The target is a cupin from Microbacteriaceae, possibly one domain of a longer protein. Cupins are built around a small β-barrel.

Target sequence: MIDHADDFDILATGIPALVSLAPTREGRVSVGRVFDGDRLRVRTLNIPAGVTLAEHVSGVPVLIHVASGRVTMDIGGHAHELGQGALVRAAGDVVHEVHAIEDAQLVLTFHPEE

The site combines two surfaces. Arg25, Arg28, Arg33, Arg41 and Arg43 make much of it positively charged, while Val29, Val31, Leu45, Leu53 and Phe110 offer greasy patches. A loop from Ala54 to Val60 borders them. The binder is a 75-residue helical minibinder.

Starting binder: GLDEEDREFLIIKLQDYLNIKDEDEAKELLKDFIEYFKTGDEELKEKLEKKFGSSKYFDLFFNLFKSNSSYFRKR

A model of the two together, with the target as the first chain:
Amino acid sequence: MIDHADDFDILATGIPALVSLAPTREGRVSVGRVFDGDRLRVRTLNIPAGVTLAEHVSGVPVLIHVASGRVTMDIGGHAHELGQGALVRAAGDVVHEVHAIEDAQLVLTFHPEE
Amino acid sequence: GLDEEDREFLIIKLQDYLNIKDEDEAKELLKDFIEYFKTGDEELKEKLEKKFGSSKYFDLFFNLFKSNSSYFRKR
């Protein structure tokens, strides 16, 4: 039996909606589930100023969007300062680390390979 | 241990890191991680490394677990 899902979703209407999915935690990164599909997953990260998300990989290809704030990303052996609107593509095995210069809200889209 | 927000963070990271659709599977895997962290059980380590497919991916996740969990923040 094949079930049909809706053809679209309005996943978040703006930054406040993203923050509500990943409420601020003092000194720690928060994550929110934005969308869970077989071939696309979307998360949001809330990284308070001064907090570091320690180095890790995404596991599958990822697009990382800085929806608000400013971060330093260590990736490819170099540090990059990324402000609002920044967009990074990483293969699943690329190690990266993110440090929030300002309170940052990120949106991550994961693209599992078949 | 871990508070509920830390558990949610780690469950989501496990799901994304290992492409696990079933949240309950990720929850069971997190239990194994917590037990390994507490005991250093080498059999659990081997089980976890097999699940990650490599020691490299296991080590990276274990570092993420340590850096963003309440267990390493003063309890």

In the starting model, helix 1 lies across the site with acidic residues facing the arginines and Phe9 and Ile12 on the valines. Helix 4 adds Leu60 and Leu64. Both the structures and the binding changes are computed by a prediction model; nothing here is measured in a lab.

## Variant 1: K13F, S55A

Two swaps are made on the starting design. Lys13, in helix 1, makes only slight contact with the target's Leu53 and His56. Ser55, in helix 4, has no steady target contact.

It would seem that K13F with S55A leaves predicted affinity for the target higher. This variant becomes the current lead.

Phe13 now rests against the target's Val31, Leu45 and Leu53, while Ala55 still touches nothing steadily. A greasy ring probably suits this patch better than a charged lysine, though the two swaps are not tested apart.

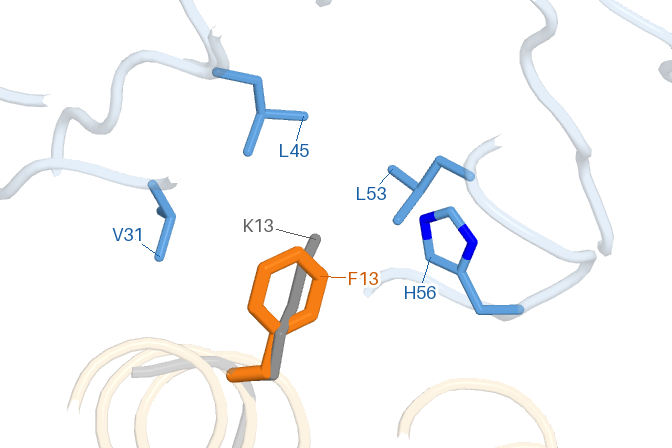
Close-up of K13F with the target's Val31, Leu45, Leu53 and His56; the old side chain is gray, the new one orange and the target's residues blue. In every panel, a dashed line is a polar contact in that particular model; the discussion ignores those that don't recur across predictions.

## Variant 2: E5Q, F13L, D16W, L64A

Four swaps go onto the current lead. In helix 1, Glu5 lies against the target's Arg25, Phe13 covers Val31, Leu45 and Leu53, and Asp16 forms salt bridges with Arg41 and Arg43. In helix 4, Leu64 covers Leu53, Ala54 and His56.

In the E5Q, F13L, D16W, L64A variant, the binder's predicted hold on the target is far weaker. The current lead stays.

Gln5 hydrogen-bonds to Arg25, but Leu13 has no steady contact and Ala64 makes only slight ones. Trp16 reaches Leu45, Leu108 and Phe110 without the salt bridges. Lost charge pairing and lost greasy cover may both contribute; the swaps cannot be ranked.

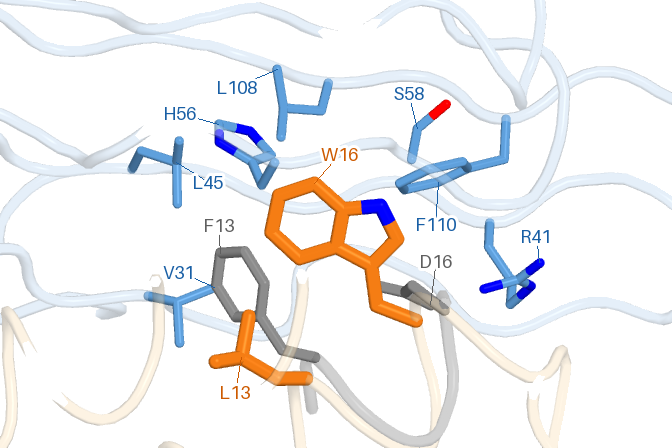
Close-up of D16W and F13L with the target's Val31, Arg41, Leu45, His56, Ser58, Leu108 and Phe110.

## Variant 3: Y17T, N19D

The current lead takes two swaps near the end of helix 1. Tyr17 sits against the target's Val57. Asn19, in the following loop, hydrogen-bonds to Arg41 and lies against Val60.

Y17T with N19D on the binder: predicted binding about flat vs. the current lead, which is kept.

Thr17 only grazes Val57, Ser58 and Gly59. Asp19 gains a salt bridge with Arg41 and contacts Pro112. The new charge pair may offset the smaller side chain at 17, but that balance is a guess.

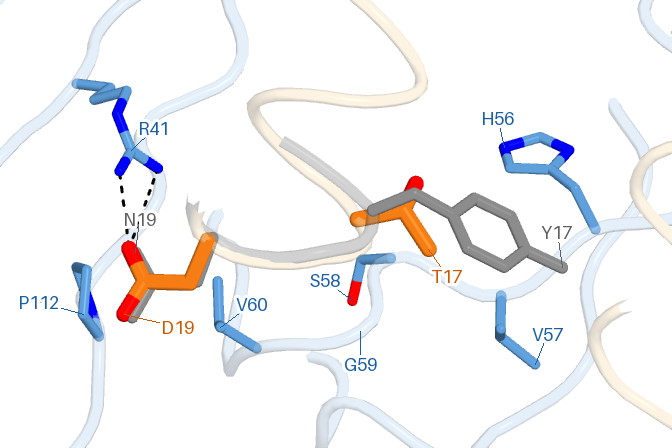
Close-up of N19D and Y17T with the target's Arg41, His56, Val57, Ser58, Gly59, Val60 and Pro112.

## Variant 4: N68H, S70E

These swaps sit towards the binder's C-terminal end. Asn68, in helix 4, contacts the target's Arg28 and Val29, and its side chain hydrogen-bonds to the backbone of Val29. Ser70, in helix 5, comes only lightly near Arg28.

If N68H and S70E are made, the binder is expected to bind the target worse. The current lead stays.

His68 keeps just a faint contact with Val29, and Glu70 finds no steady partner, despite a charge that could suit the arginines. The lost hydrogen bond at 68 is a plausible cause, not an isolated one.

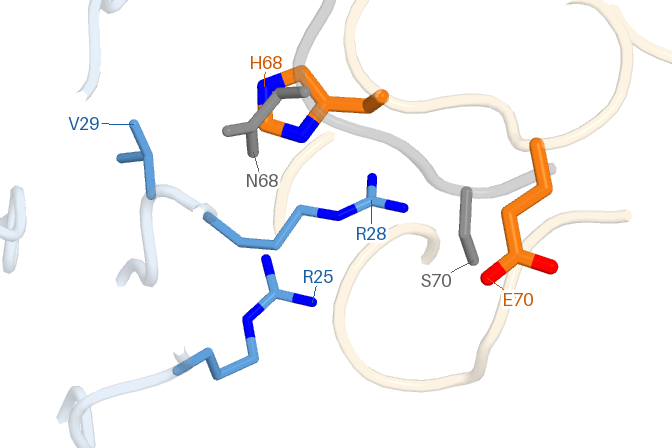
Close-up of N68H and S70E with the target's Arg25, Arg28 and Val29.

## Variant 5: D3W, L64S

Here the current lead changes at both ends of the interface. Asp3, in the N-terminal loop, forms a salt bridge with the target's Arg28. Leu64, in helix 4, covers Leu53, Ala54 and His56.

Basically, D3W with L64S pushes predicted binding sharply downward. The current lead is unchanged.

Trp3 has no steady contact, and Ser64 keeps only His56. Glu5 picks up a salt bridge with Arg28, yet the prediction still falls. Tryptophan carries no charge to pair with arginine, and serine is small and polar beside a greasy patch; either could explain the loss.

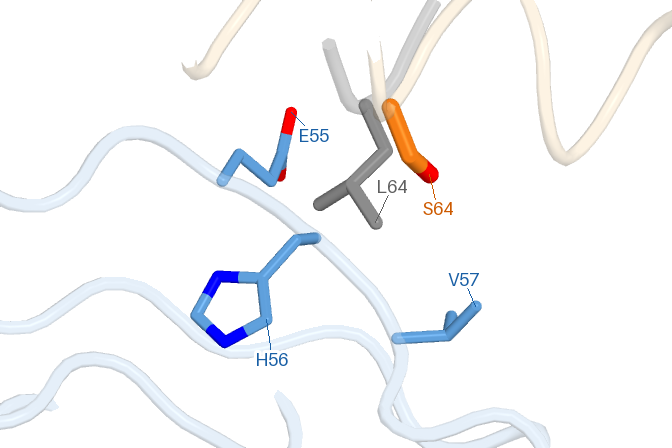
Close-up of L64S with the target's Glu55, His56 and Val57, the old binder laid onto the new pose.

## Variant 6: Y17S, K56R, L64F, R73A

Four swaps enter the current lead. Tyr17, in helix 1, contacts the target's Val57. Leu64, in helix 4, covers Leu53, Ala54 and His56. Lys56, in helix 4, and Arg73, in helix 5, have no steady contacts.

It would seem that Y17S, K56R, L64F and R73A together leave predicted affinity for the target higher. All four are carried forward in a new current lead.

The side chain of Ser17 hydrogen-bonds to the backbone of Val57. Phe64 holds the same three residues as leucine did, Arg56 makes a slight contact with Val95, and Ala73 makes none. Phe13 shifts to His56. The larger greasy side chain at 64 may help, but no single swap earns the credit.

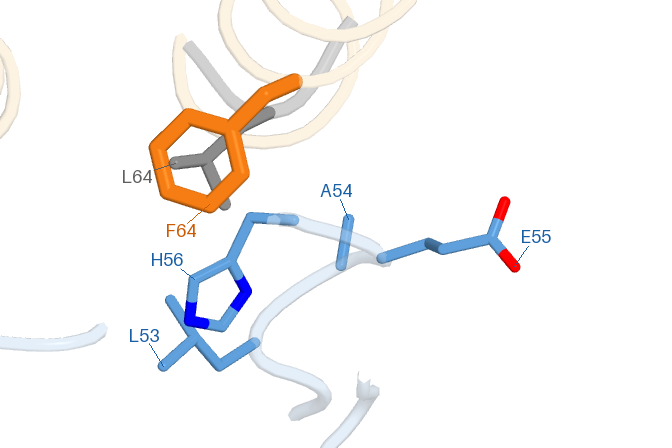
Close-up of L64F with the target's Leu53, Ala54, Glu55 and His56.

## Variant 7: R7E, S17V, K31E, F65A

Of these four swaps on the current lead, only one starts from a steady target contact: Ser17, in helix 1, whose side chain hydrogen-bonds to the backbone of Val57. Arg7 in helix 1, Lys31 in helix 2 and Phe65 in helix 4 have none.

In the R7E, S17V, K31E, F65A variant, the binder's predicted hold on the target is about unchanged. The current lead remains.

Val17 rests against Val57 instead of hydrogen-bonding, and the other three new residues still have no steady contact. One greasy contact may roughly replace one polar contact here.

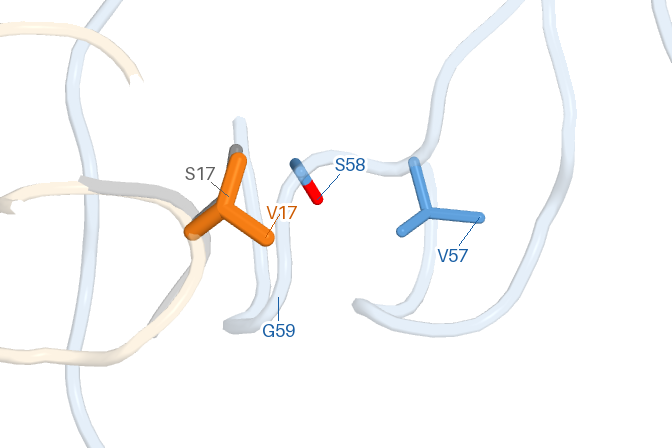
Close-up of S17V with the target's Val57, Ser58 and Gly59.

## Variant 8: E5Y, D6Q

Both swaps fall at the start of helix 1 in the current lead. Glu5 contacts and forms a salt bridge with the target's Arg25. Asp6 forms salt bridges with Arg25 and Arg28.

E5Y with D6Q on the binder: predicted binding down vs. the current lead, which stays.

Tyr5 still lies against Arg25, but Gln6 only brushes Arg28. Both new side chains are neutral, so the likely cost is charge pairing with the two arginines. The variant does not say which position matters more.

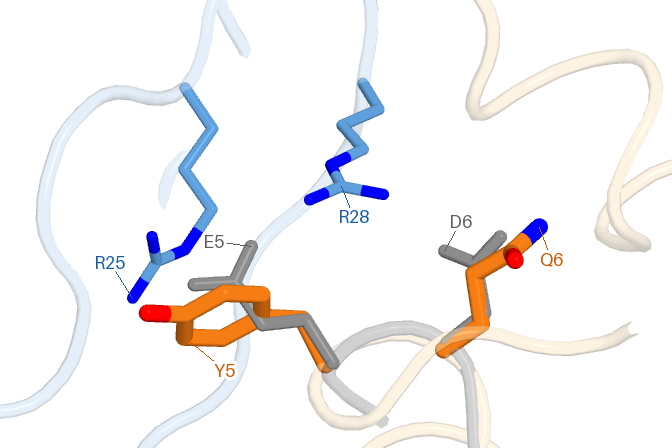
Close-up of E5Y and D6Q with the target's Arg25 and Arg28.

## Variant 9: D3Q, F9Y

The current lead now changes at Asp3, in the N-terminal loop, which forms a salt bridge with the target's Arg28, and at Phe9, in helix 1, which sits on Val29 and Val31.

If D3Q and F9Y are made, the binder is expected to bind the target worse. The current lead holds.

Gln3 makes only a slight contact with Arg25. Tyr9 keeps both valines and adds Leu53, so contacts at 9 do not account for the drop. Losing the negative charge at 3 is a likelier reason, though a tyrosine hydroxyl near greasy residues could also cost something.

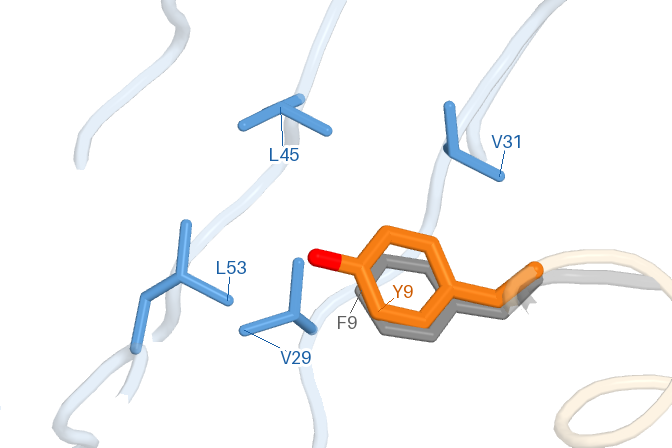
Close-up of F9Y with the target's Val29, Val31, Leu45 and Leu53.

## Variant 10: I12E, N19S

Ile12, in the middle of helix 1, covers the target's Val31, Arg33 and Arg43 in the current lead. Asn19, in the loop beyond, hydrogen-bonds to Arg41 and contacts Val60 and Pro112. Both are swapped.

Basically, I12E with N19S pushes predicted binding sharply downward. The current lead stays.

Glu12 gains salt bridges with Arg33 and Arg43, but Glu8 and Glu23 lose theirs with Arg33. Ser19 retains only faint contacts. The new acid may simply compete with acids already serving Arg33, while giving up isoleucine's greasy surface.

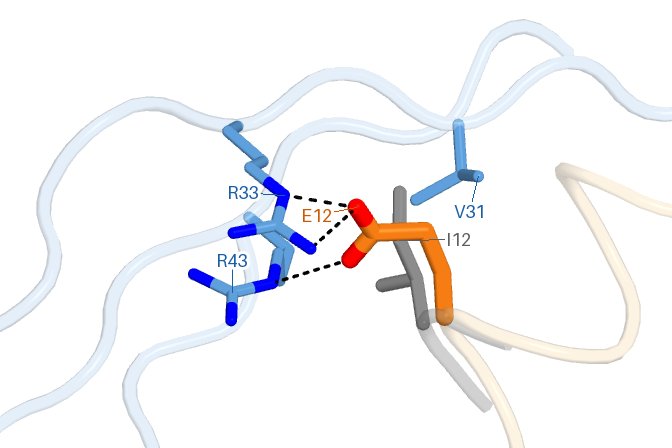
Close-up of I12E with the target's Val31, Arg33 and Arg43.

## Variant 11: F9Y, L60F

F9Y returns on the current lead with a different partner. Phe9, in helix 1, sits on the target's Val29 and Val31. Leu60, in helix 4, contacts Glu55, His56 and Val57.

It would seem that F9Y with L60F leaves predicted affinity for the target much lower. The current lead is kept.

Tyr9 reaches Leu45 and Leu53 as well as the valines. Phe60, however, leaves the loop for Val95, and Phe64 loses Ala54. The bulkier ring at 60 may fit poorly against the loop, but F9Y shares the result.

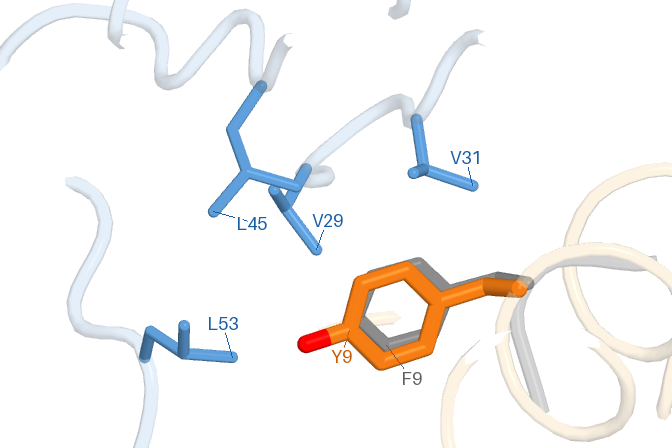
Close-up of F9Y, here made alongside L60F, with the target's Val29, Val31, Leu45 and Leu53.

## Variant 12: D6N, Q15E, F64Y, N68E

Four swaps are made on the current lead. In helix 1, Asp6 forms salt bridges with the target's Arg25 and Arg28, and Gln15 hydrogen-bonds to Arg33. In helix 4, Phe64 covers Leu53, Ala54 and His56, while Asn68 makes slight contacts around Val29 and Leu53.

In the D6N, Q15E, F64Y, N68E variant, the binder's predicted hold on the target is far weaker. The current lead stays.

Asn6 hydrogen-bonds to both arginines. Glu15 gains salt bridges with Arg33 and Arg43 but sits near the like charge of Asp36. Tyr64 loses His56, and Glu68 has no steady contact. A charged group at 68 probably suits its greasy neighbors poorly; the shares of the loss remain unknown.

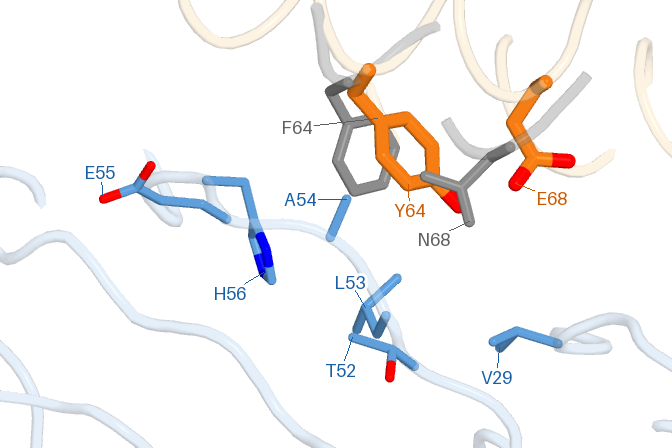
Close-up of F64Y and N68E with the target's Val29, Thr52, Leu53, Ala54, Glu55 and His56.

## Variant 13: E5N, Q15Y

Two helix 1 positions change in the current lead. Glu5 pairs with the target's Arg25 through a salt bridge, and Gln15 hydrogen-bonds to Arg33.

E5N with Q15Y on the binder: predicted binding down vs. the current lead, which remains.

Asn5 still contacts Arg25 but has no charge to pair with it. Tyr15 lies against Arg41, and its backbone hydrogen-bonds there, while the link to Arg33 disappears. Asp3 also loses its salt bridge with Arg28. Weaker charge pairing is the simplest inference.

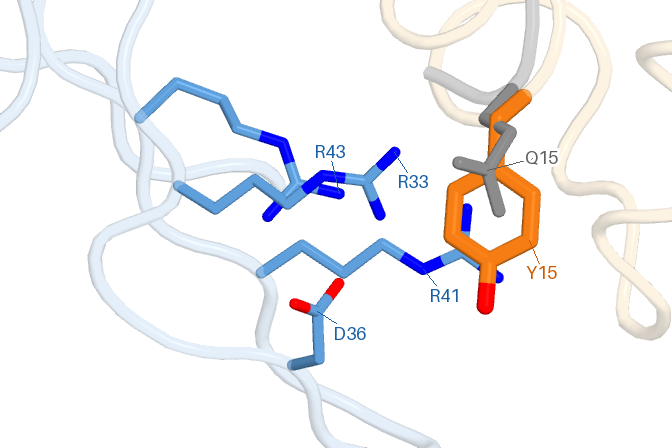
Close-up of Q15Y with the target's Arg33, Asp36, Arg41 and Arg43.

## Variant 14: D3E, E23D

Both swaps keep a negative charge and change only side-chain length. In the current lead, Asp3, in the N-terminal loop, forms a salt bridge with the target's Arg28; Glu23, in helix 2, forms one with Arg33.

If D3E and E23D are made, the binder is expected to bind the target worse. The current lead stands.

Glu3 has no steady contact, and Asp23 only skims Arg33. Since charge is preserved, side-chain length is the likely issue, at one position or both.

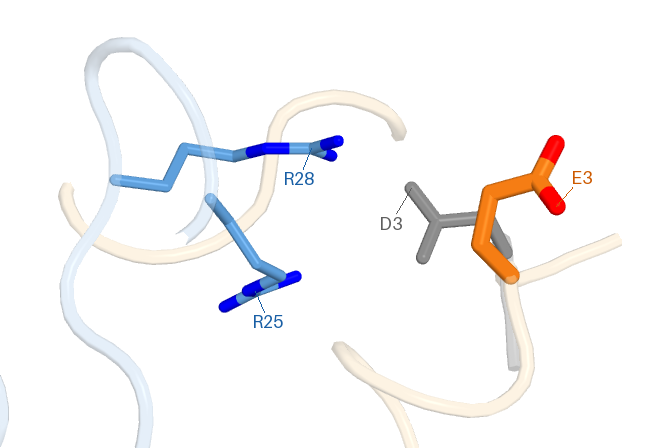
Close-up of D3E with the target's Arg25 and Arg28.

## Variant 15: Y36E, N68H

N68H returns, now on a current lead that carries Phe64. Asn68, in helix 4, makes only slight contacts with the target's Val29, Thr52, Leu53 and Ala54. Tyr36, in helix 2, has no steady target contact.

Basically, Y36E with N68H pushes predicted binding upward. Both swaps are carried forward in a new current lead.

His68 settles against Val29 and Leu53, and its side chain hydrogen-bonds to the backbone of Ala54. Glu36 still touches nothing steadily. Histidine's ring can offer both flat surface and polar atoms, which may suit this spot. In variant 4 it made neither contact, so the surroundings seem to matter.

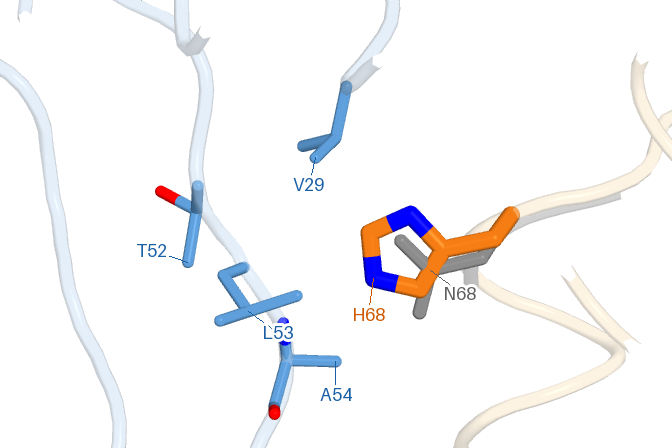
Close-up of N68H with the target's Val29, Thr52, Leu53 and Ala54.

## Variant 16: K21R, D59N

Lys21, in the loop after helix 1, comes only lightly near the target's Asp38 in the current lead. Asp59, in helix 4, has no steady contact. Both are swapped.

It would seem that K21R with D59N leaves predicted affinity for the target about where it was. The current lead is kept.

The side chain of Arg21 hydrogen-bonds to the backbone of Asp38, while Asn59 still has no steady contact. Lysine and arginine are both positively charged, which may be why so little changes.

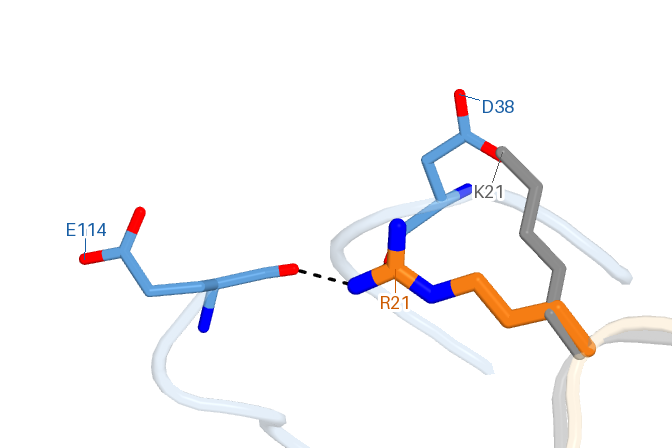
Close-up of K21R with the target's Asp38 and Glu114.

## The final lead

The best design overall is the lead set by variant 15. It carries K13F, Y17S, Y36E, S55A, K56R, L64F, N68H and R73A, and its predicted binding is far better than the starting design's.

Final binder: GLDEEDREFLIIFLQDSLNIKDEDEAKELLKDFIEEFKTGDEELKEKLEKKFGSARYFDLFFNFFKSHSSYFAKR

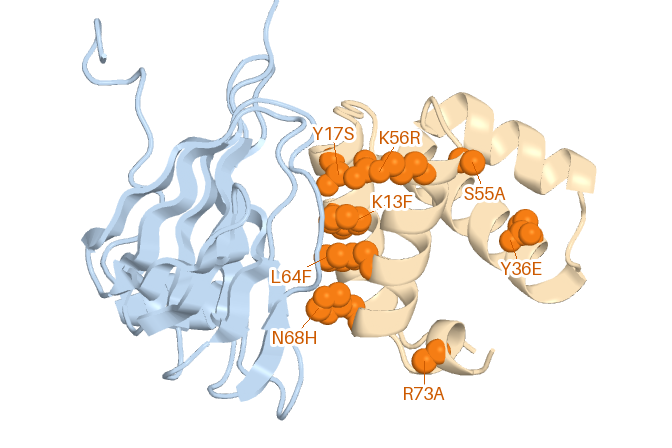
The whole final complex, with the target pale blue, the binder pale orange and the side chains that differ from the start shown as orange spheres.

## What this target wants from a binder

The predictions favor acids along helix 1 facing the target's arginines. Asp3, Glu5, Asp6, Glu8 and Asp16, with Glu23 from helix 2, form this charged set. Every variant that changes 3, 5, 6, 16 or 23 is predicted to be worse, though always with another swap present. Length may matter too, as D3E and E23D suggest.

Between the charges, the site favors greasy side chains: Phe9 and Ile12 on the valines, Phe13 near His56, and Leu60 and Phe64 along the loop from Leu53 to Val57. Small or polar replacements at 64 appear only in losing variants, and F9Y loses in both of its pairings. His68 looks useful beside Phe64, but not in every setting.

Position 17 is more forgiving, since threonine and valine come out about level in their combinations. The predictions advise against trading helix 1 acids for neutral residues, putting an acid at 12 or 68, or assuming that an added contact means tighter binding. Because most swaps are tested together, these are leanings, not rules.